Changes to a helical minibinder against a streptococcal PRD domain

The starting design is a 67-residue minibinder that lays its second and third helices against a PRD domain-containing protein from a Streptococcus species. All structures and effects on binding here come from a prediction model, not from measurement.

Target: MSRFHSPTIVNGETESSEVEETVKMTKIIQDITSIVRLYFSKEFDTESVYYYRFITHLKFFAQRIVSNTPFEGNEDDSLLDIIIKKYNKAYQCTEKIAEMIQKSYNFTLSDEEKMYLIIHVPRIMNASTK

Starting design: QDYIEAALEEGFDIDAILRAAAEWNEEGEEEIEGMDEDDQLAARDRLLRAMRRLLRELIDELERRNQ

This is the structural model for those sequences.
């Protein structure tokens, strides 16, 4: 109910477009982190540099989704098959994220983005300080 | 740079490979944090592509050892 920030240009998409993108990006990040927390039944260590780096990665990822500019990755899919045999829980979590992103934003995650999540989420949730 | 060697020291298997790749990526992210904000998006894309290449290299070595 922001009367002072009303969109005035639909096709030009200036200030209202930036606000909409920021709101969408924030919601994407929140939806992803919520799935991770629920799947691992744990909270993030929000004072960790690894949490900061993870959230920063998610901001760039959310920007690709909002802008509909998919990550152009390699075509080799056999790598993912090997990884899922060892990190099945993180893979299942990542597939829930991918499913939510596809349904809510009509966006397909690249294998590179999935691999990032599969590799880093267990480390962040296991709370290694490194 | 010696991430293959580190994976070998941990009992070269898929868990060691994934840990080594994550550690390598974390070092790269730390370097990116020191860059101008305008350069970070491109640097993160390059890092993500490089992490996939590193993983491919390490997994190819693992498959070679299991023959």
């Amino acid at each position: 109910m922001s009367r002072f920030h009303s969109p005035t240009i639909v096709n030009g998409e200036t200030e209202s477009s930036e606000v909409e993108e920021t709101v969408k990006m924030t919601k994407i990040i929140q939806d992803i982190t919520s799935i991770v927390r629920l799947y691992f039944s744990k909270e993030f260590d929000t004072e960790s540099v690894y949490y900061y780096r993870f959230i920063t990665h998610l901001k760039f990822f959310a920007q690709r989704i909002v802008s509909n500019t998919p990550f152009e990755g390699n075509e080799d899919d056999s790598l993912l098959d090997i990884i899922i045999k060892k990190y099945n829980k993180a893979y299942q979590c990542t597939e829930k994220i991918a499913e939510m992103i596809q349904k809510s934003y009509n966006f397909t995650l690249s294998d590179e983005e999935k691999m990032y999540l599969i590799i880093h989420v267990p480390r962040i949730m296991n709370a290694s300080t490194k | 740079q010696d991430y293959i060697e580190a994976a070998l020291e941990e009992g070269f298997d898929i868990d060691a490979i994934l840990r080594a790749a994550a550690e390598w990526n974390e070092e790269g992210e730390e370097e990116i944090e020191g860059m101008d904000e305008d350069d970070q998006l491109a640097a993160r894309d390059r890092l993500l592509r490089a992490m996939r290449r590193l993983l491919r290299e390490l997994i190819d070595e693992l498959e070679r050892r299991n023959q």

Binder L18, A22, L48, M51, L55 and I59 cover a largely hydrophobic surface that includes target F71, L79, I82, Y116 and I119. Around it, binder E26, E33, D45 and R52 form salt bridges with target R123, R53, R64 and E112, respectively.

The first variant is E26D/E33L, both in helix 2. E26 lies against target Y50 and pairs with R123, while E33 pairs with target R53. With these changes, the binder is expected to bind more tightly, and this becomes the working design. D26 bridges both target arginines, and L33 makes no steady contact. The shorter acid may sit better between the two positive charges, though neither change is tested alone.

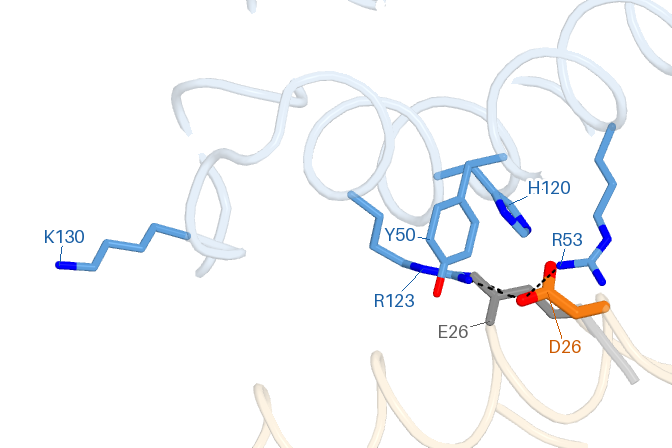
E26D near target Y50, R53 and R123, with the old side chain gray, the new one orange and target residues blue. Dashes in these pictures mark polar contacts in a single prediction; the discussion ignores those that don't recur across predictions.

R52H/L55S alters helix 3, where R52 pairs with target E112 and touches E75, D76 and M115, and L55 rests on target I119. For binding, the pair is predicted to be harmful and is set aside. H52 hydrogen-bonds to target D77 but loses the salt bridge, and S55 only grazes L79, M115 and I119. Lost charge and lost hydrophobic bulk could each contribute.

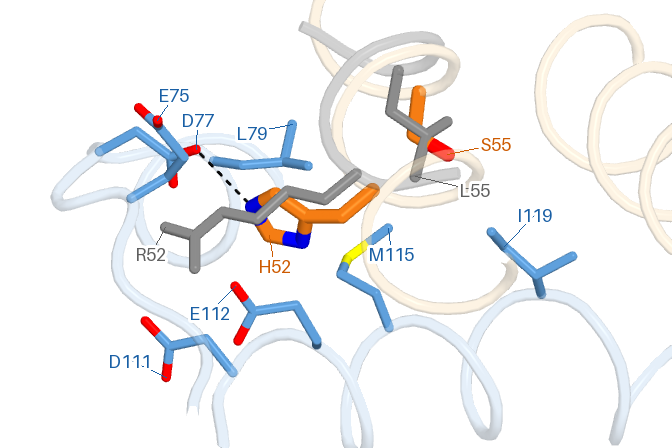
R52H/L55S among target D77, L79, E112, M115 and I119.

A22E/N25Q returns to helix 2. A22 touches target R123, with a backbone hydrogen bond, and N25 hydrogen-bonds to target H120. In the model, the changes render the binder far less sticky, so neither is kept. Both hydrogen bonds disappear: Q25 merely packs against target Y116 and H120, and E22 lies on I119. An acid against that nonpolar side chain may be costly.

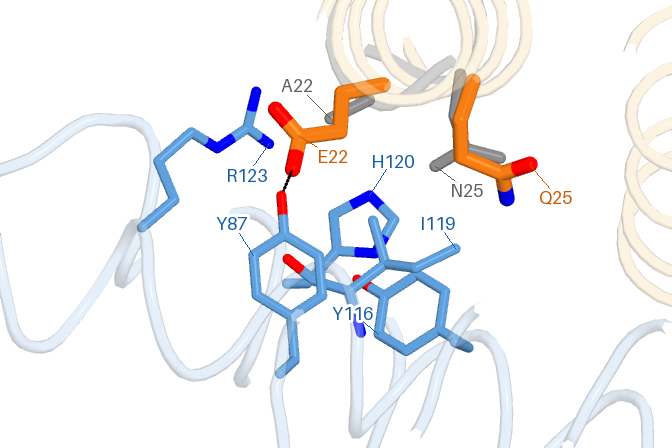
A22E/N25Q beside target Y116, I119, H120 and R123.

E30P/L55R replaces a helix 2 acid paired with target R53 and the helix 3 leucine on target I119. This variant is one to drop, with much worse predicted binding. The model cannot place the binder with confidence, so there are no new contacts to read. Proline tends to disrupt helices and arginine brings charge to a hydrophobic patch; either might be enough.

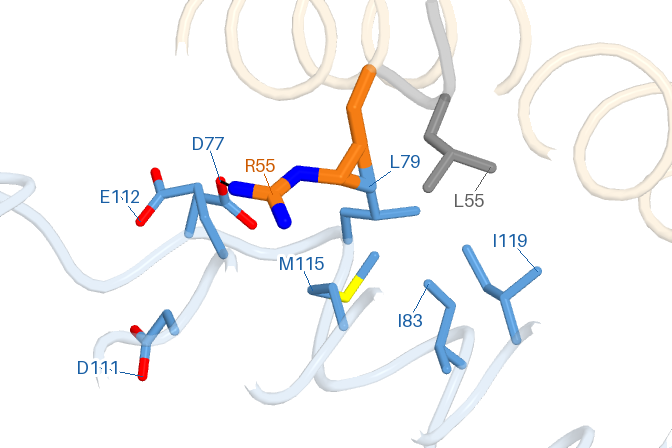
L55R with target L79, M115 and I119.

Next the binder is altered by D26R/D45A. D26 bridges target R53 and R123, while D45, in helix 3, pairs with target R64 and touches F71. The predicted grip loosens, and the working design stands. A45 retains only the F71 contact, and R26 puts a positive charge beside target R53. Repulsion is a plausible cause, although both positions give up salt bridges.

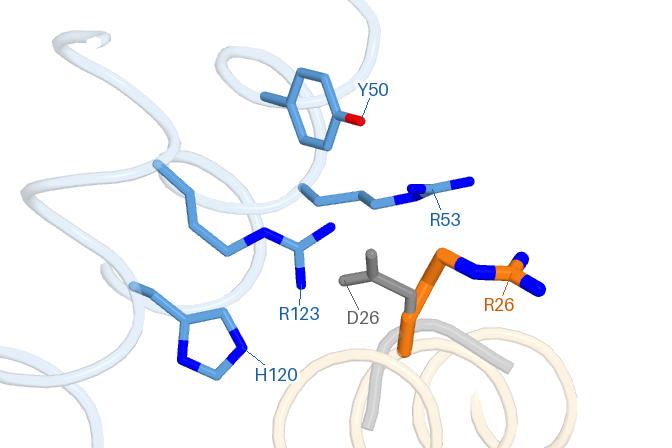
D26R near target R53 and R123.

R44M/M51F changes two helix 3 residues: R44 lies on target F60, and M51 on target Y116 and I119. With this pair, the binder is expected to bind more tightly, and both changes join the working design. The new side chains keep the same partners. Methionine may suit F60 by being nonpolar, and phenylalanine may fill the space by Y116 more fully. Nearby, binder D26 takes over the hydrogen bond to target H120 from N25.

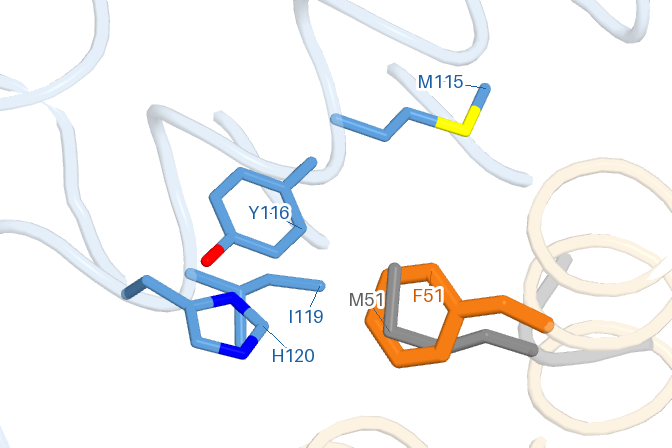
M51F against target Y116 and I119.

In A22Q/R52K, the outgoing alanine touches target H120 and R123, and the arginine pairs with target E112 and lies on M115. For predicted binding, the changes are inconsequential and are not adopted. Q22 hydrogen-bonds to the backbone of target I119, while K52 bridges both D111 and E112. Lysine seems able to stand in for arginine here, and position 22 has room for more than alanine.

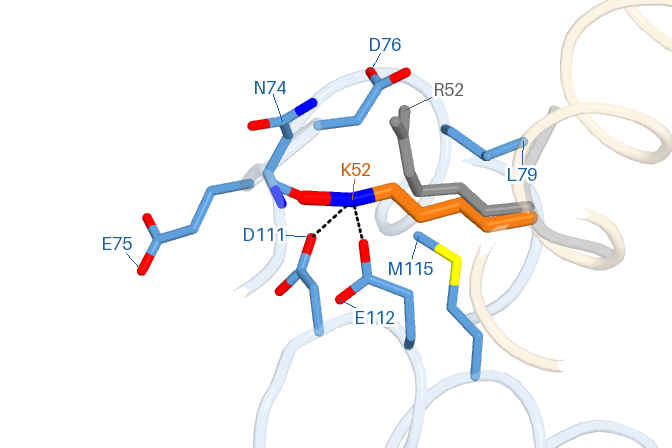
R52K near target D111, E112 and M115.

L48H/R52D replaces the helix 3 leucine covering target F71, E112 and E113, along with the arginine paired with E112. These changes render the modelled binder much less sticky and are discarded. H48 leaves the leucine's partners to hydrogen-bond with target H57, and D52 faces E112 with a like charge. Lost packing and repulsion probably both matter.

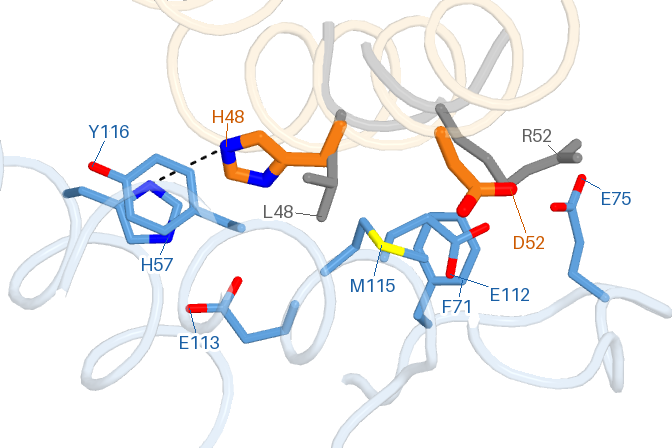
L48H/R52D among target H57, F71, E112 and E113.

A22D/I59L changes the alanine on target H120 and R123, and the isoleucine late in helix 3 that touches target L79 and I82. The variant is dropped, as it is predicted to bind far worse. D22 hydrogen-bonds to target H120, while binder D26 loses its bonds to H120 and R123. L59 reaches only target L79. The new acid may displace a useful neighbor, but the lost I82 contact could also count.

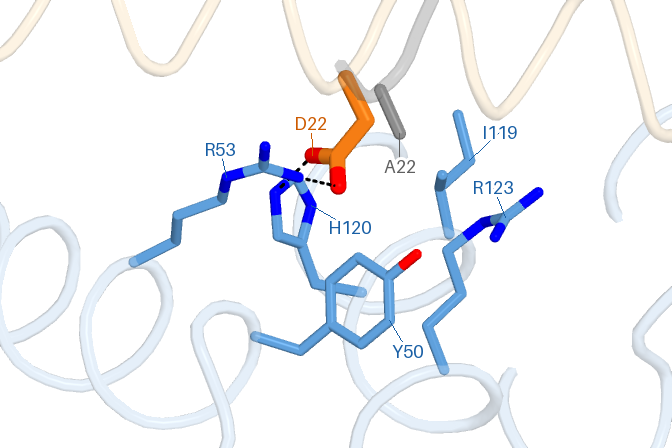
A22D beside target H120 and R123.

The binder is then altered by A22R/E63Q, replacing that same alanine and a helix 3 glutamate that only brushes target I82. Its computed grip stays about as it was, and the working design is unchanged. R22 hydrogen-bonds to target Y87 and the I119 backbone, perhaps offsetting its closeness to R123, and Q63 remains marginal. Size alone therefore seems not to explain the losses seen with acids at position 22.

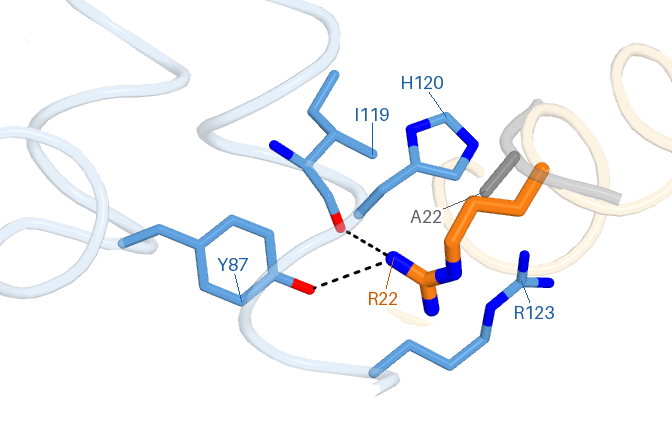
A22R among target Y87, I119, H120 and R123.

D26E/I59D lengthens the acid that engages target R53, H120 and R123, and replaces the isoleucine on target L79 and I82. With these changes, the binder is expected to bind less tightly, so they are left behind. E26 keeps both salt bridges but not the H120 hydrogen bond. D59 misses I82 and sets a charge against L79, probably a poor match for this nonpolar patch.

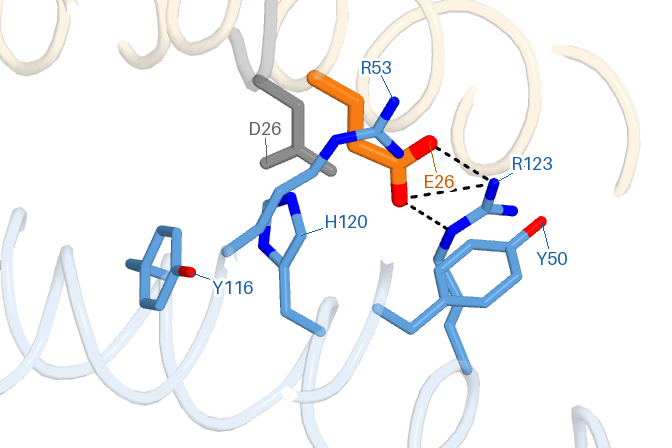
D26E near target Y50, R53, H120 and R123.

N25Y/E29Q changes neighboring turns of helix 2. N25 now has only a faint contact with target Y116 and H120, and E29 hydrogen-bonds to target H57. For binding, the pair is predicted to be beneficial, and it enters the working design. Y25 packs against Y116 and H120 and hydrogen-bonds to H57, while Q29 bonds to the backbone of target R53 and touches T56 and H57. The larger ring likely fills space that asparagine left open, though the credit may be shared.

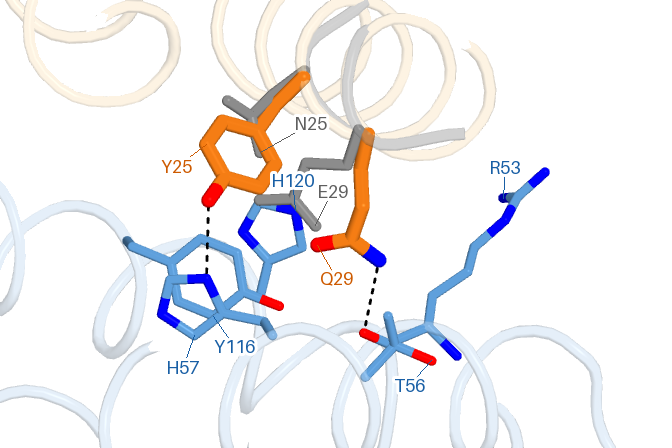
N25Y/E29Q among target R53, T56, H57, Y116 and H120.

D45A/L58S, in helix 3, replaces the acid on target R64 and F71 and a leucine with no steady target contact. The changes leave the modelled binder about as sticky as before and are not kept. A45 still touches F71, and S58 stays off the target. The R64 salt bridge appears dispensable, which points to D26R as the likelier cause of the earlier D26R/D45A loss.

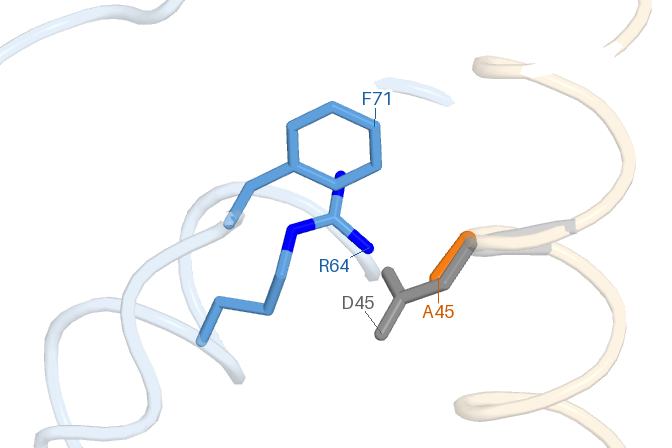
D45A, from D45A/L58S, beside target R64 and F71.

A6Q/D45A removes the same R64 partner and changes a helix 1 alanine that makes no lasting target contact. The variant brings no predicted gain or loss and is passed over. Q6 finds no partner and A45 stays on target F71, consistent with that packing being sufficient.

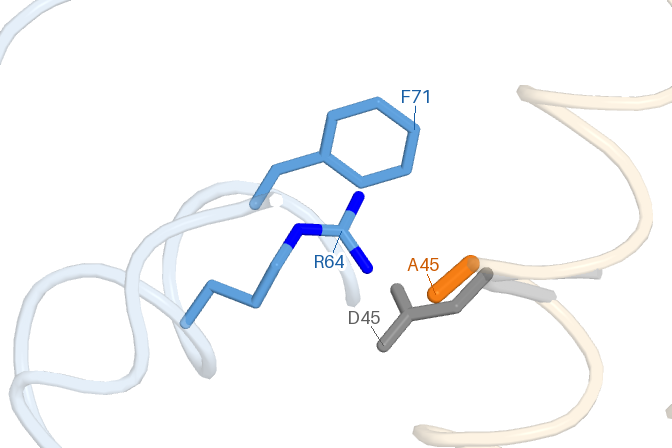
D45A, from A6Q/D45A, near target R64 and F71.

With I14L/D45A, the binder is altered at the helix 2 isoleucine on target K86 and again at the acid paired with R64. The predicted grip is essentially unchanged, so the working design stays. L14 keeps K86 and adds target I82, while A45 keeps F71. Either branched side chain seems to serve at position 14.

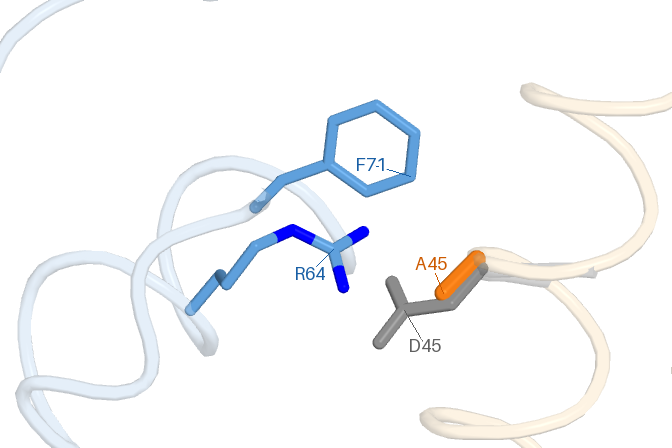
D45A, from I14L/D45A, with target R64 and F71.

D45A/L54F combines removal of that acid with replacement of a helix 3 leucine lying off the interface. With this pair, the binder is expected to bind about as tightly, and it is not adopted. A45 rests on target F71, and F54 does not settle against the target, so its ring probably adds little.

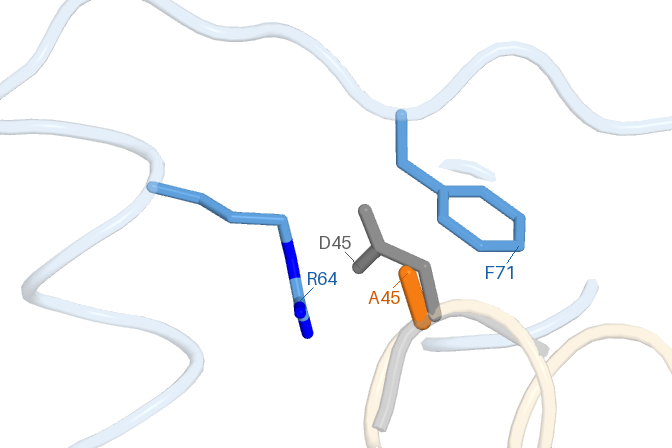
D45A, from D45A/L54F, next to target R64 and F71.

G34E/D45A replaces a helix 2 glycine without steady target contact, together with the acid on target R64 and F71. For binding, the effect is predicted to be negligible, and neither change is carried forward. E34 gains no partner, and A45 holds F71 as before. The R64 bridge again looks optional.

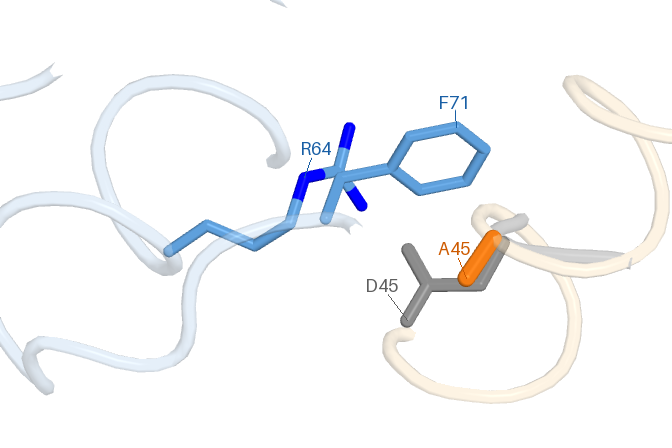
D45A, from G34E/D45A, alongside target R64 and F71.

The best design overall carries N25Y/E26D/E29Q/E33L/R44M/M51F. It is predicted to bind far better than the starting design, with a confidently modelled interface in which L33 now touches target T56 and F60.

Final design: QDYIEAALEEGFDIDAILRAAAEWYDEGQEEILGMDEDDQLAAMDRLLRAFRRLLRELIDELERRNQ

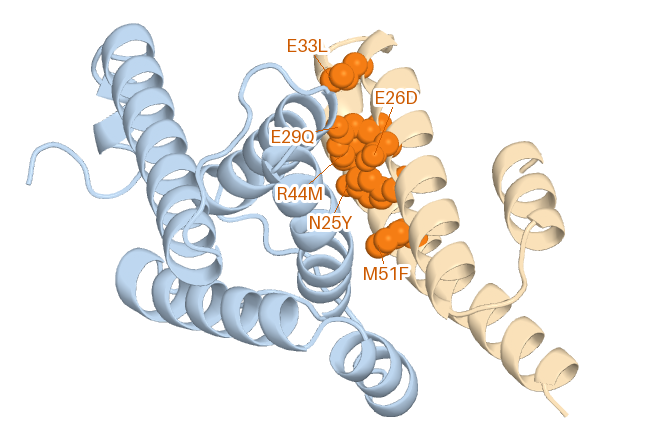
The final complex, with the target pale blue, the binder pale orange and side chains that differ from the start as orange spheres.

Since every variant pairs two changes, single-position preferences remain inferences. The predictions favor hydrophobic side chains along helix 3: methionine at binder position 44 on target F60, leucine at 48 on F71, phenylalanine at 51 on Y116 and I119, leucine at 55 on L79, M115 and I119, and isoleucine at 59 on L79 and I82. On helix 2 they favor tyrosine at 25 and glutamine at 29 around target H57. Charges should complement the target, with aspartate at 26 near R53 and R123, and arginine or lysine at 52 facing E112.

Binder positions 14 and 45 tolerate the changes tried, and 22 accepts alanine, glutamine or arginine. The predictions argue against acids at 22 or 52, a positive charge at 26, proline within helix 2, and polar or charged replacements at 48, 55 and 59.